# Side-chain changes in a minibinder against a DUF4440 domain-containing protein

This site on a DUF4440 domain-containing protein poses a problem of mixed chemistry. Acidic and basic side chains share a helical stretch, while nearby loops and strands present leucine, valine and histidine. A binder must cover the nonpolar surface while compensating polar groups for the water it displaces.

The target sequence is: MNNDSTVIKELEAQRYLAMRQGDLPAFERLSHPQLTYVHSNGVQDSLSSYLSKCRDGLYVYHRIDHLIHQVRCSGDTALVFGEMSADITSHGVAKTIHNRTLTVWVKAGLQWQFFAYHPTPMAKPSAL

The starting binder, 64 residues long, is: SRKRRFVRRAKKLLELFAKYSKNPNARRIARHMLRRLAKAKEEDKVRVVANGIEAVIAILTGAQ

This is the structural model for those sequences.
């Protein structure tokens, strides 16, 4: 078993848990300062704008389920291919989303940091 | 100051959306952000009102 792969799976789970709990300090600690966060509607946030919108109640996660299909580690970079399903309130509008996902983690020093997130909407969940 | 003028103008715009927008989600989010603005510390007012304008635009353009 690849130790990096196991660590990355744990960090991915911690990231989704922080999002569901609204634990913004935990999310920030997991994140690279130059995070690029793409939403399934194509909107892009930085770490600071994502956190700001969460603080203002514009992104609220009521349920998140996720599935990791593959982790590919190469040096200081890890790619997580998976799916997620969530019940959210976005800009005051409740909806359910289903996405195929790519998450990028980069190693800075001794710690992996959440660097990029890029979802693709699914009309129907395949595994969730 | 320049920041206080921006907040005042953006607040007025949110009030207009809250009252006159034909989109019910735009009216609702504008009211939500006006409530947040009213409770916000001075240092946060620029951020809150900017997020409010962006949220209304996101709803009106279907980008939420």
């Amino acid at each position: 078993m690849n130790n990096d792969s196991t660590v990355i799976k744990e960090l991915e789970a911690q990231r989704y848990l922080a999002m569901r709990q609204g634990d913004l300090p935990a999310f920030e600690r997991l994140s690279h300062p130059q995070l690029t966060y793409v939403h399934s509607n194509g909107v892009q946030d930085s770490l600071s704008s994502y956190l700001s919108k969460c603080r203002d109640g514009l992104y609220v996660y009521h349920r998140i389920d996720h599935l990791i299909h593959q982790v590919r580690c190469s040096g200081d970079t890890a790619l997580v291919f998976g799916e997620m399903s969530a019940d959210i309130t976005s800009h005051g509008v409740a909806k359910t989303i289903h996405n195929r996902t790519l998450t990028v983690w980069v190693k800075a020093g001794l710690q992996w940091q959440f660097f990029a997130y890029h979802p693709t909407p699914m009309a129907k969940p395949s595994a969730l | 100051s320049r920041k206080r003028r921006f907040v005042r103008r953006a607040k007025k715009l949110l009030e207009l959306f809250a009252k006159y927008s034909k989109n019910p989600n735009a009216r609702r989010i504008a009211r939500h952000m006006l409530r947040r603005l009213a409770k916000a510390k001075e240092e946060d007012k620029v951020r809150v009102v900017a997020n409010g304008i962006e949220a209304v635009i996101a709803i009106l353009t279907g980008a939420q």

None of these binders has been made or assayed; all structures and binding effects are computed.

## Trial 1: Ala10Gln/Ala55Gly

With Ala10Gln/Ala55Gly, predicted binding is reduced relative to the starting design. Binder Ala10, in helix 1, has no lasting target contact, whereas Ala55, in helix 3, rests against target Leu58 and His91. Glycine removes that methyl group and may loosen the helix, but the variant cannot be placed reliably, and neither mutation is isolated.

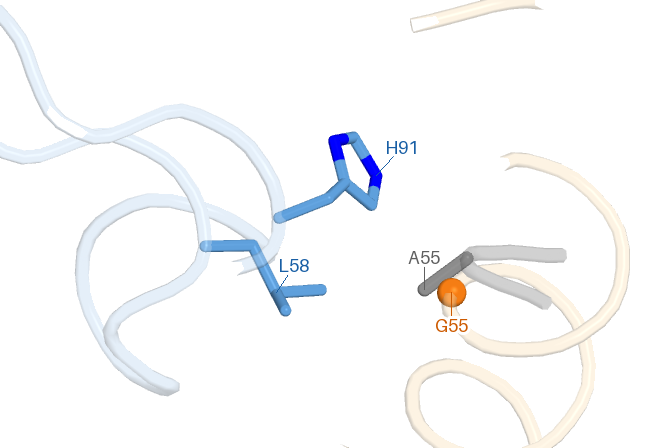
Ala55Gly is shown near target Leu58 and His91, with the old side chain gray, the new one orange and target residues blue. Only one of the repeated predictions is pictured each time, with dashes for its possible hydrogen bonds; the text counts only contacts that most of the models share.

## Trial 2: His32Tyr/Ile59Gln

Predicted affinity falls with His32Tyr/Ile59Gln. In the starting binder, His32 of helix 2 hydrogen-bonds to the backbone of target Asp56, and Ile59 of helix 3 grazes target His91. The variant's position is uncertain, and either mutation could be responsible.

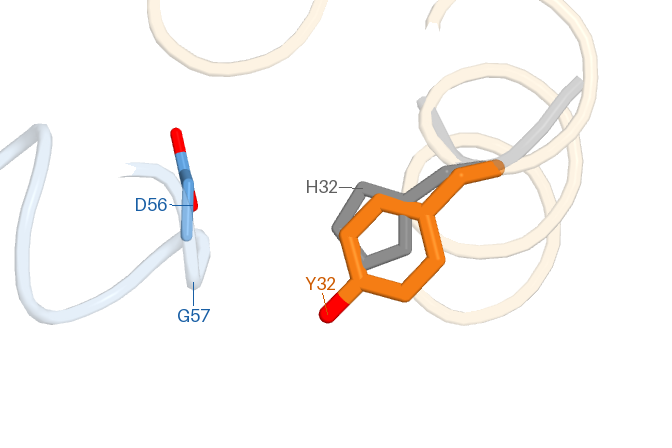
His32Tyr is overlaid on the earlier pose, beside target Asp56 and Gly57.

## Trial 3: Asn51Tyr

Asn51Tyr is predicted to be harmful. The binder's asparagine, in helix 3, hydrogen-bonds to target Ser52 and Asp56. No dependable complex emerges with tyrosine, whose ring is probably too large to reproduce the amide's bonding geometry.

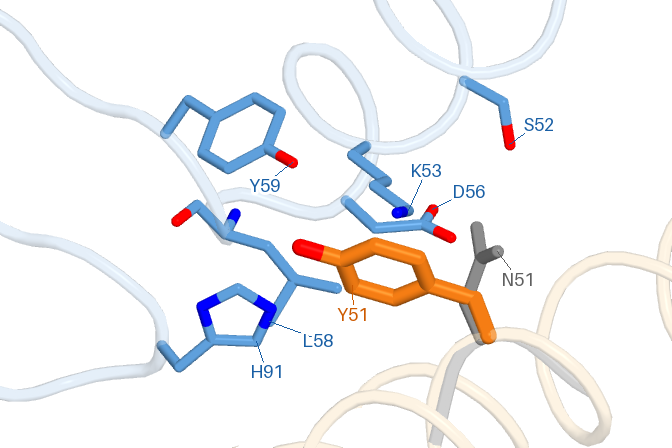
Asn51Tyr is overlaid on the earlier pose, near target Ser52, Asp56 and Leu58.

## Trial 4: Arg28Ile/Ala63Gly

For Arg28Ile/Ala63Gly, predicted affinity decreases. Binder Arg28, in helix 2, hydrogen-bonds to the backbone of target Gly92, which an isoleucine side chain cannot do. Binder Ala63, in the terminal loop, bonds through its backbone to target Asn41, and glycine may make this loop too mobile. Without a well-defined complex, both explanations remain tentative.

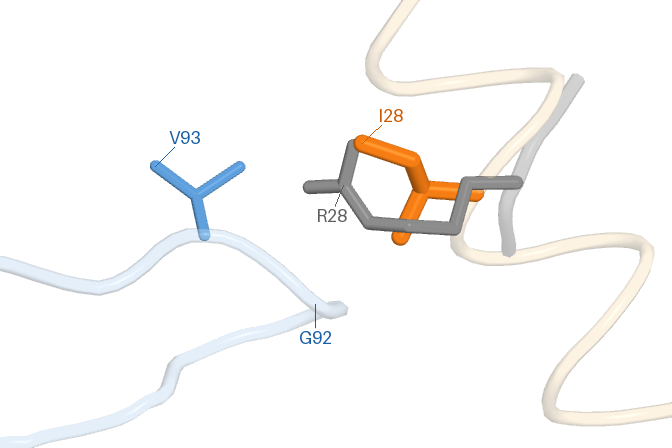
Arg28Ile is shown beside target Gly92 and Val93.

## Trial 5: Glu54Tyr/Ile59Ser

Glu54Tyr/Ile59Ser reduces predicted binding. Helix 3 gives up the charge that pairs Glu54 with target Lys53, along with the nonpolar side chain near target His91. The new contacts are unresolved, so the costs cannot be separated.

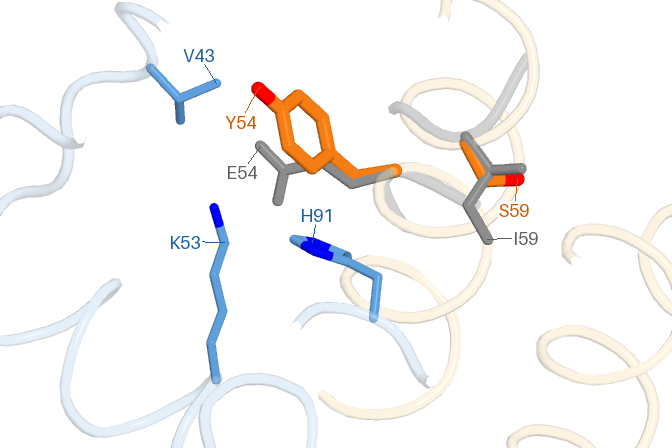
Glu54Tyr/Ile59Ser is overlaid on the earlier pose, with target Val43, Lys53 and His91.

## Trial 6: Ile59Ala

With Ile59Ala alone, predicted affinity falls. Although the binder's isoleucine only brushes target His91, shortening it leaves no convincing bound arrangement. Nonpolar bulk here may support the interface or the binder's fold, which would also fit the glutamine and serine results.

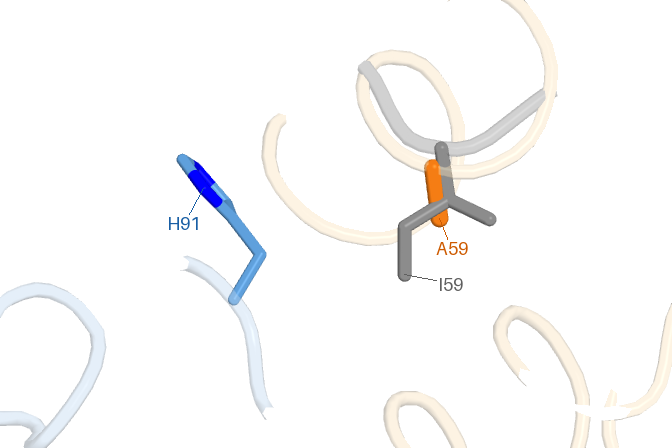
Ile59Ala is overlaid on the earlier pose, beside target His91.

## Trial 7: Arg28Tyr/Asn51Arg

The pair Arg28Tyr/Asn51Arg is predicted to be harmful. It replaces the side chains that hydrogen-bond to target Gly92, Ser52 and Asp56, and the binder's placement becomes doubtful. Arginine could in principle pair with that aspartate but, like tyrosine, may be too large for position 51.

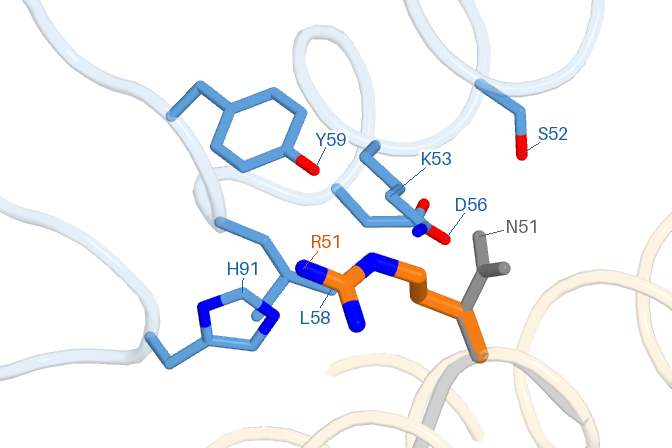
Asn51Arg is overlaid on the earlier pose, near target Ser52, Lys53 and Asp56.

## Trial 8: Ala55Arg

Predicted affinity decreases with Ala55Arg. The binder's methyl group against target Leu58 and His91 becomes a long, charged chain. Crowding is a plausible cause, although the variant's contacts cannot be established.

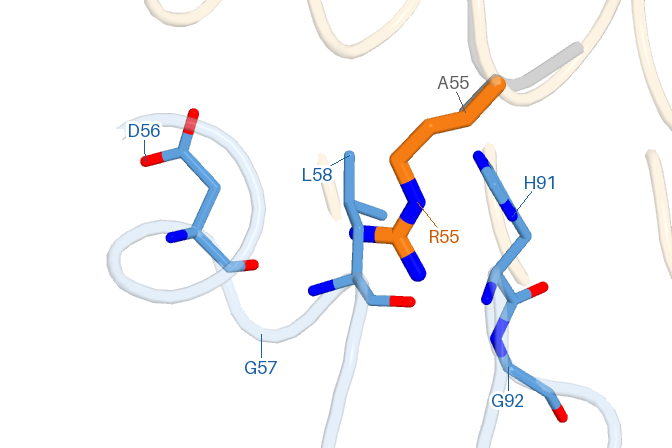
Ala55Arg is overlaid on the earlier pose, near target Asp56, Leu58 and His91.

## Trial 9: Ile29Leu/Ala55Gly

Ile29Leu/Ala55Gly reduces predicted binding, so the starting binder remains the best design so far. Its Ile29, in helix 2, and Ala55 both lie against target Leu58 and His91. Reshaping one and trimming the other leaves the complex poorly defined, perhaps because this patch needs a close fit.

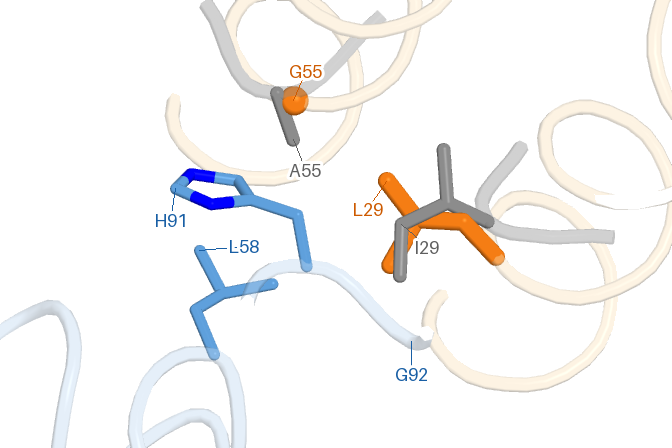
Ile29Leu/Ala55Gly is shown with target Leu58, His91 and Gly92.

## Trial 10: Ala26Val/Glu54Gln

With Ala26Val/Glu54Gln, predicted affinity rises sharply, and both mutations are carried forward. Binder position 26, in helix 2, has no persistent target contact before or after. Position 54 exchanges its salt bridge with target Lys53 for a hydrogen bond to target His91. A neutral amide may be cheaper to bury than a carboxylate, while valine may improve internal packing; the trial does not distinguish these contributions.

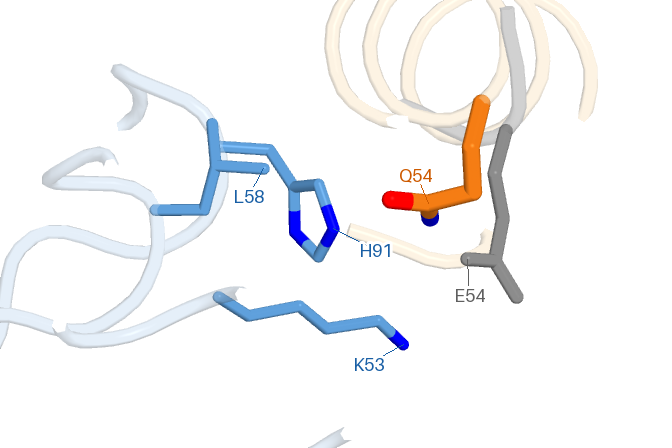
Glu54Gln is shown with target Lys53, Leu58 and His91.

## Trial 11: Ala10Gln/Asn25Asp/His32Tyr

Predicted binding is improved by Ala10Gln/Asn25Asp/His32Tyr, giving a new best design so far. Binder Gln10 makes no steady target contact, Asp25 in helix 2 touches target Val93 as asparagine does, and Tyr32 preserves the bond to the target's Asp56 backbone. Elsewhere, binder Asn51 gains a hydrogen bond to the backbone of target Ser52, while binder Arg47 stops resting on that serine.

A subtle repositioning may explain the gain. Gln10 and Tyr32 are tolerated here, which shifts suspicion in trials 1 and 2 toward Ala55Gly and Ile59Gln.

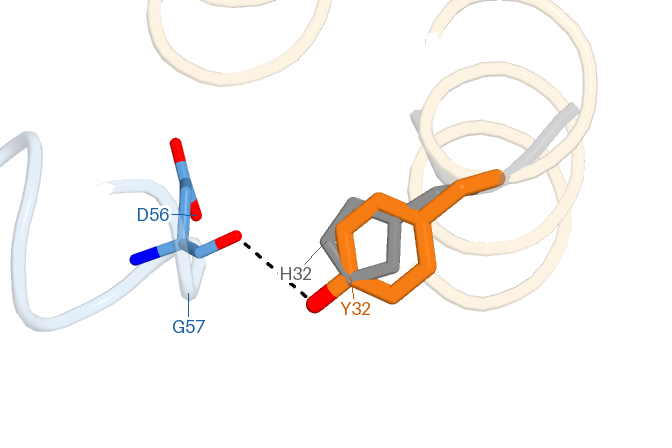
His32Tyr is shown beside target Asp56 and Gly57.

## Trial 12: Ile29Thr/Ala55Leu

Predicted affinity falls steeply with Ile29Thr/Ala55Leu. Both original binder residues cover target Leu58 and His91, and the variant finds no reliable position. Threonine may offer too little nonpolar surface, and leucine may overfill the space that alanine occupies.

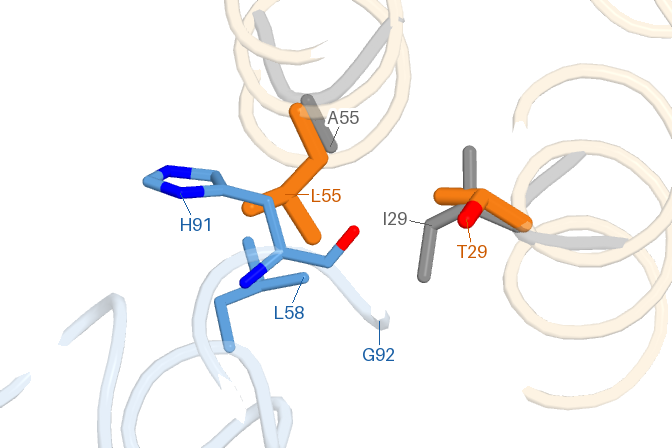
Ile29Thr/Ala55Leu is overlaid on the earlier pose, with target Leu58, His91 and Gly92.

## Trial 13: Phe17Tyr

Phe17Tyr is predicted to be helpful and is retained. Neither ring, in the binder's first helix, makes sustained contact with the target, so the contacts do not explain the benefit of the added hydroxyl.

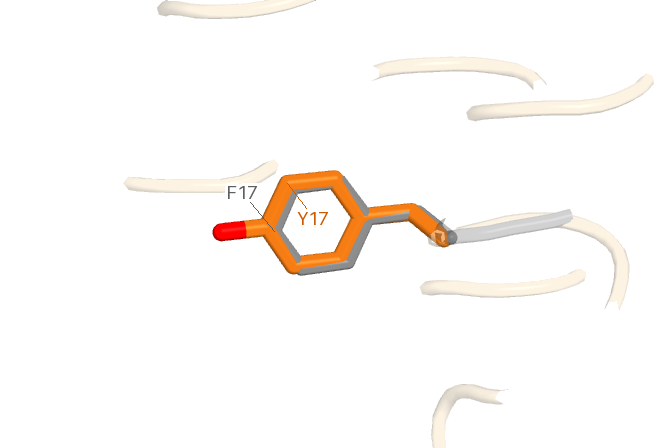
Phe17Tyr is shown with no target residue close enough to draw.

## Trial 14: Arg47Glu/Ala63Tyr

Arg47Glu/Ala63Tyr greatly reduces predicted binding and is set aside. Binder Arg47, in helix 3, forms a salt bridge with target Asp56 while lying near the like-charged target Arg55. Glutamate reverses this arrangement, pairing with Arg55 beside the negative Asp56, and also touches and hydrogen-bonds to target Ser52. Binder Tyr63 keeps the backbone bond to target Asn41. Pairing with Asp56 may be worth more than the new contacts, although tyrosine's bulk could also contribute to the loss.

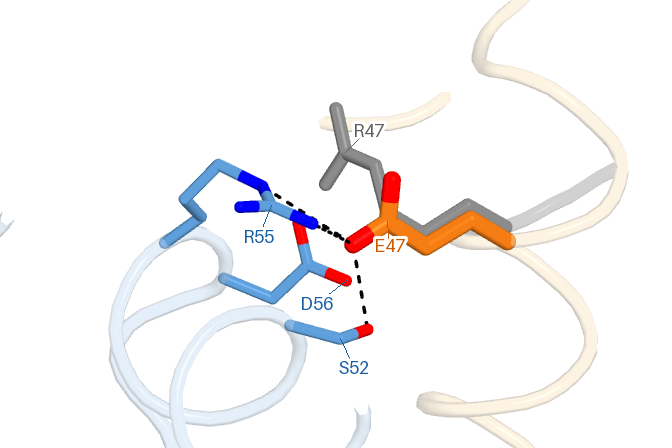
Arg47Glu is shown with target Ser52, Arg55 and Asp56.

## Trial 15: Ile59Leu/Ala63Met

Predicted affinity increases with Ile59Leu/Ala63Met, and both mutations are kept. Binder Ile59 by now lies against target Val93, whereas leucine meets target His91. Binder Met63 maintains the backbone bond to target Asn41 and reaches target Val43. Either mutation could help by improving nonpolar coverage.

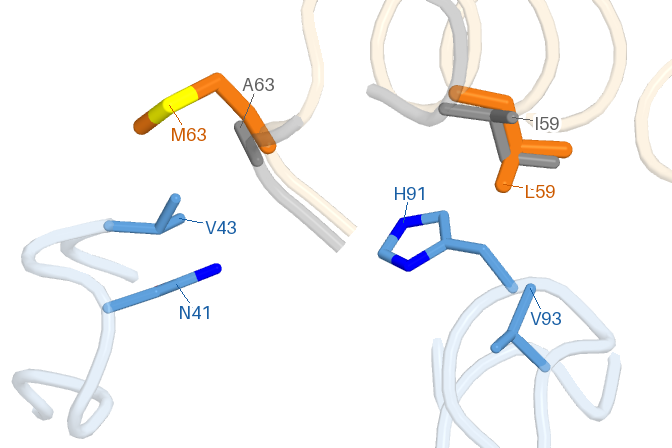
Ile59Leu/Ala63Met is shown with target Asn41, Val43, His91 and Val93.

## Trial 16: Arg47Lys/Gln54Glu/Leu59Ile

Against the best design so far, Arg47Lys/Gln54Glu/Leu59Ile is predicted to be very harmful. Binder Lys47 loses the salt bridge to target Asp56 yet stays near target Arg55. Binder positions 54 and 59 leave target His91 for target Lys53 and Val93, respectively. Binder Asn51 also loses its bond to the target's Ser52 backbone, and new packing of binder Tyr32 against Asp56 does not compensate. The result fits a preference for engaging Asp56 and His91, without isolating any mutation.

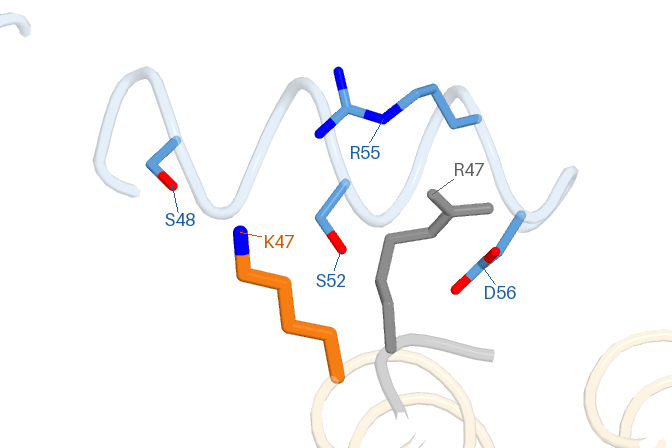
Arg47Lys is shown with target Ser48, Ser52, Arg55 and Asp56.

## The resulting design and what the site favors

The best design overall comes from trial 15, with predicted binding greatly improved over the start. It carries Ala10Gln/Phe17Tyr/Asn25Asp/Ala26Val/His32Tyr/Glu54Gln/Ile59Leu/Ala63Met.

Its sequence is: SRKRRFVRRQKKLLELYAKYSKNPDVRRIARYMLRRLAKAKEEDKVRVVANGIQAVIALLTGMQ

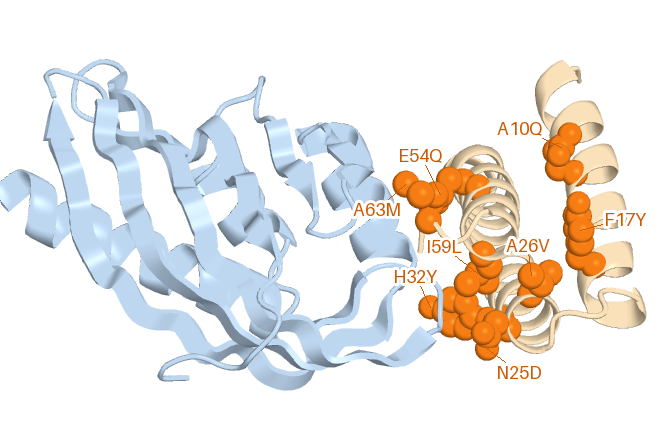
The final complex is shown with the target pale blue, the binder pale orange and side chains that differ from the start as orange spheres.

The predictions favor a binder that surrounds target Asp56 with polar partners: arginines at positions 36 and 47 for salt bridges, a compact asparagine at 51 that also reaches target Ser52, and tyrosine at 32 to bond with the target backbone. Binder Arg28 similarly holds the backbone of target Gly92. Position 36 is never varied, so its role rests on contacts alone.

Around target Leu58 and His91, the favored binder residues are isoleucine at 29, a small alanine at 55, a sizeable aliphatic side chain at 59 and neutral glutamine at 54. Methionine at 63 extends the packing to target Val43. Mutations away from the interface, such as Phe17Tyr, can also improve predicted binding.

The predictions disfavor bulky residues at binder position 51, either enlarging or removing the side chain at 55, small or polar residues at 59, and glutamate or lysine at 47. Of these warnings, only Asn51Tyr, Ala55Arg and Ile59Ala rest on single mutations; the others are inferred from combinations.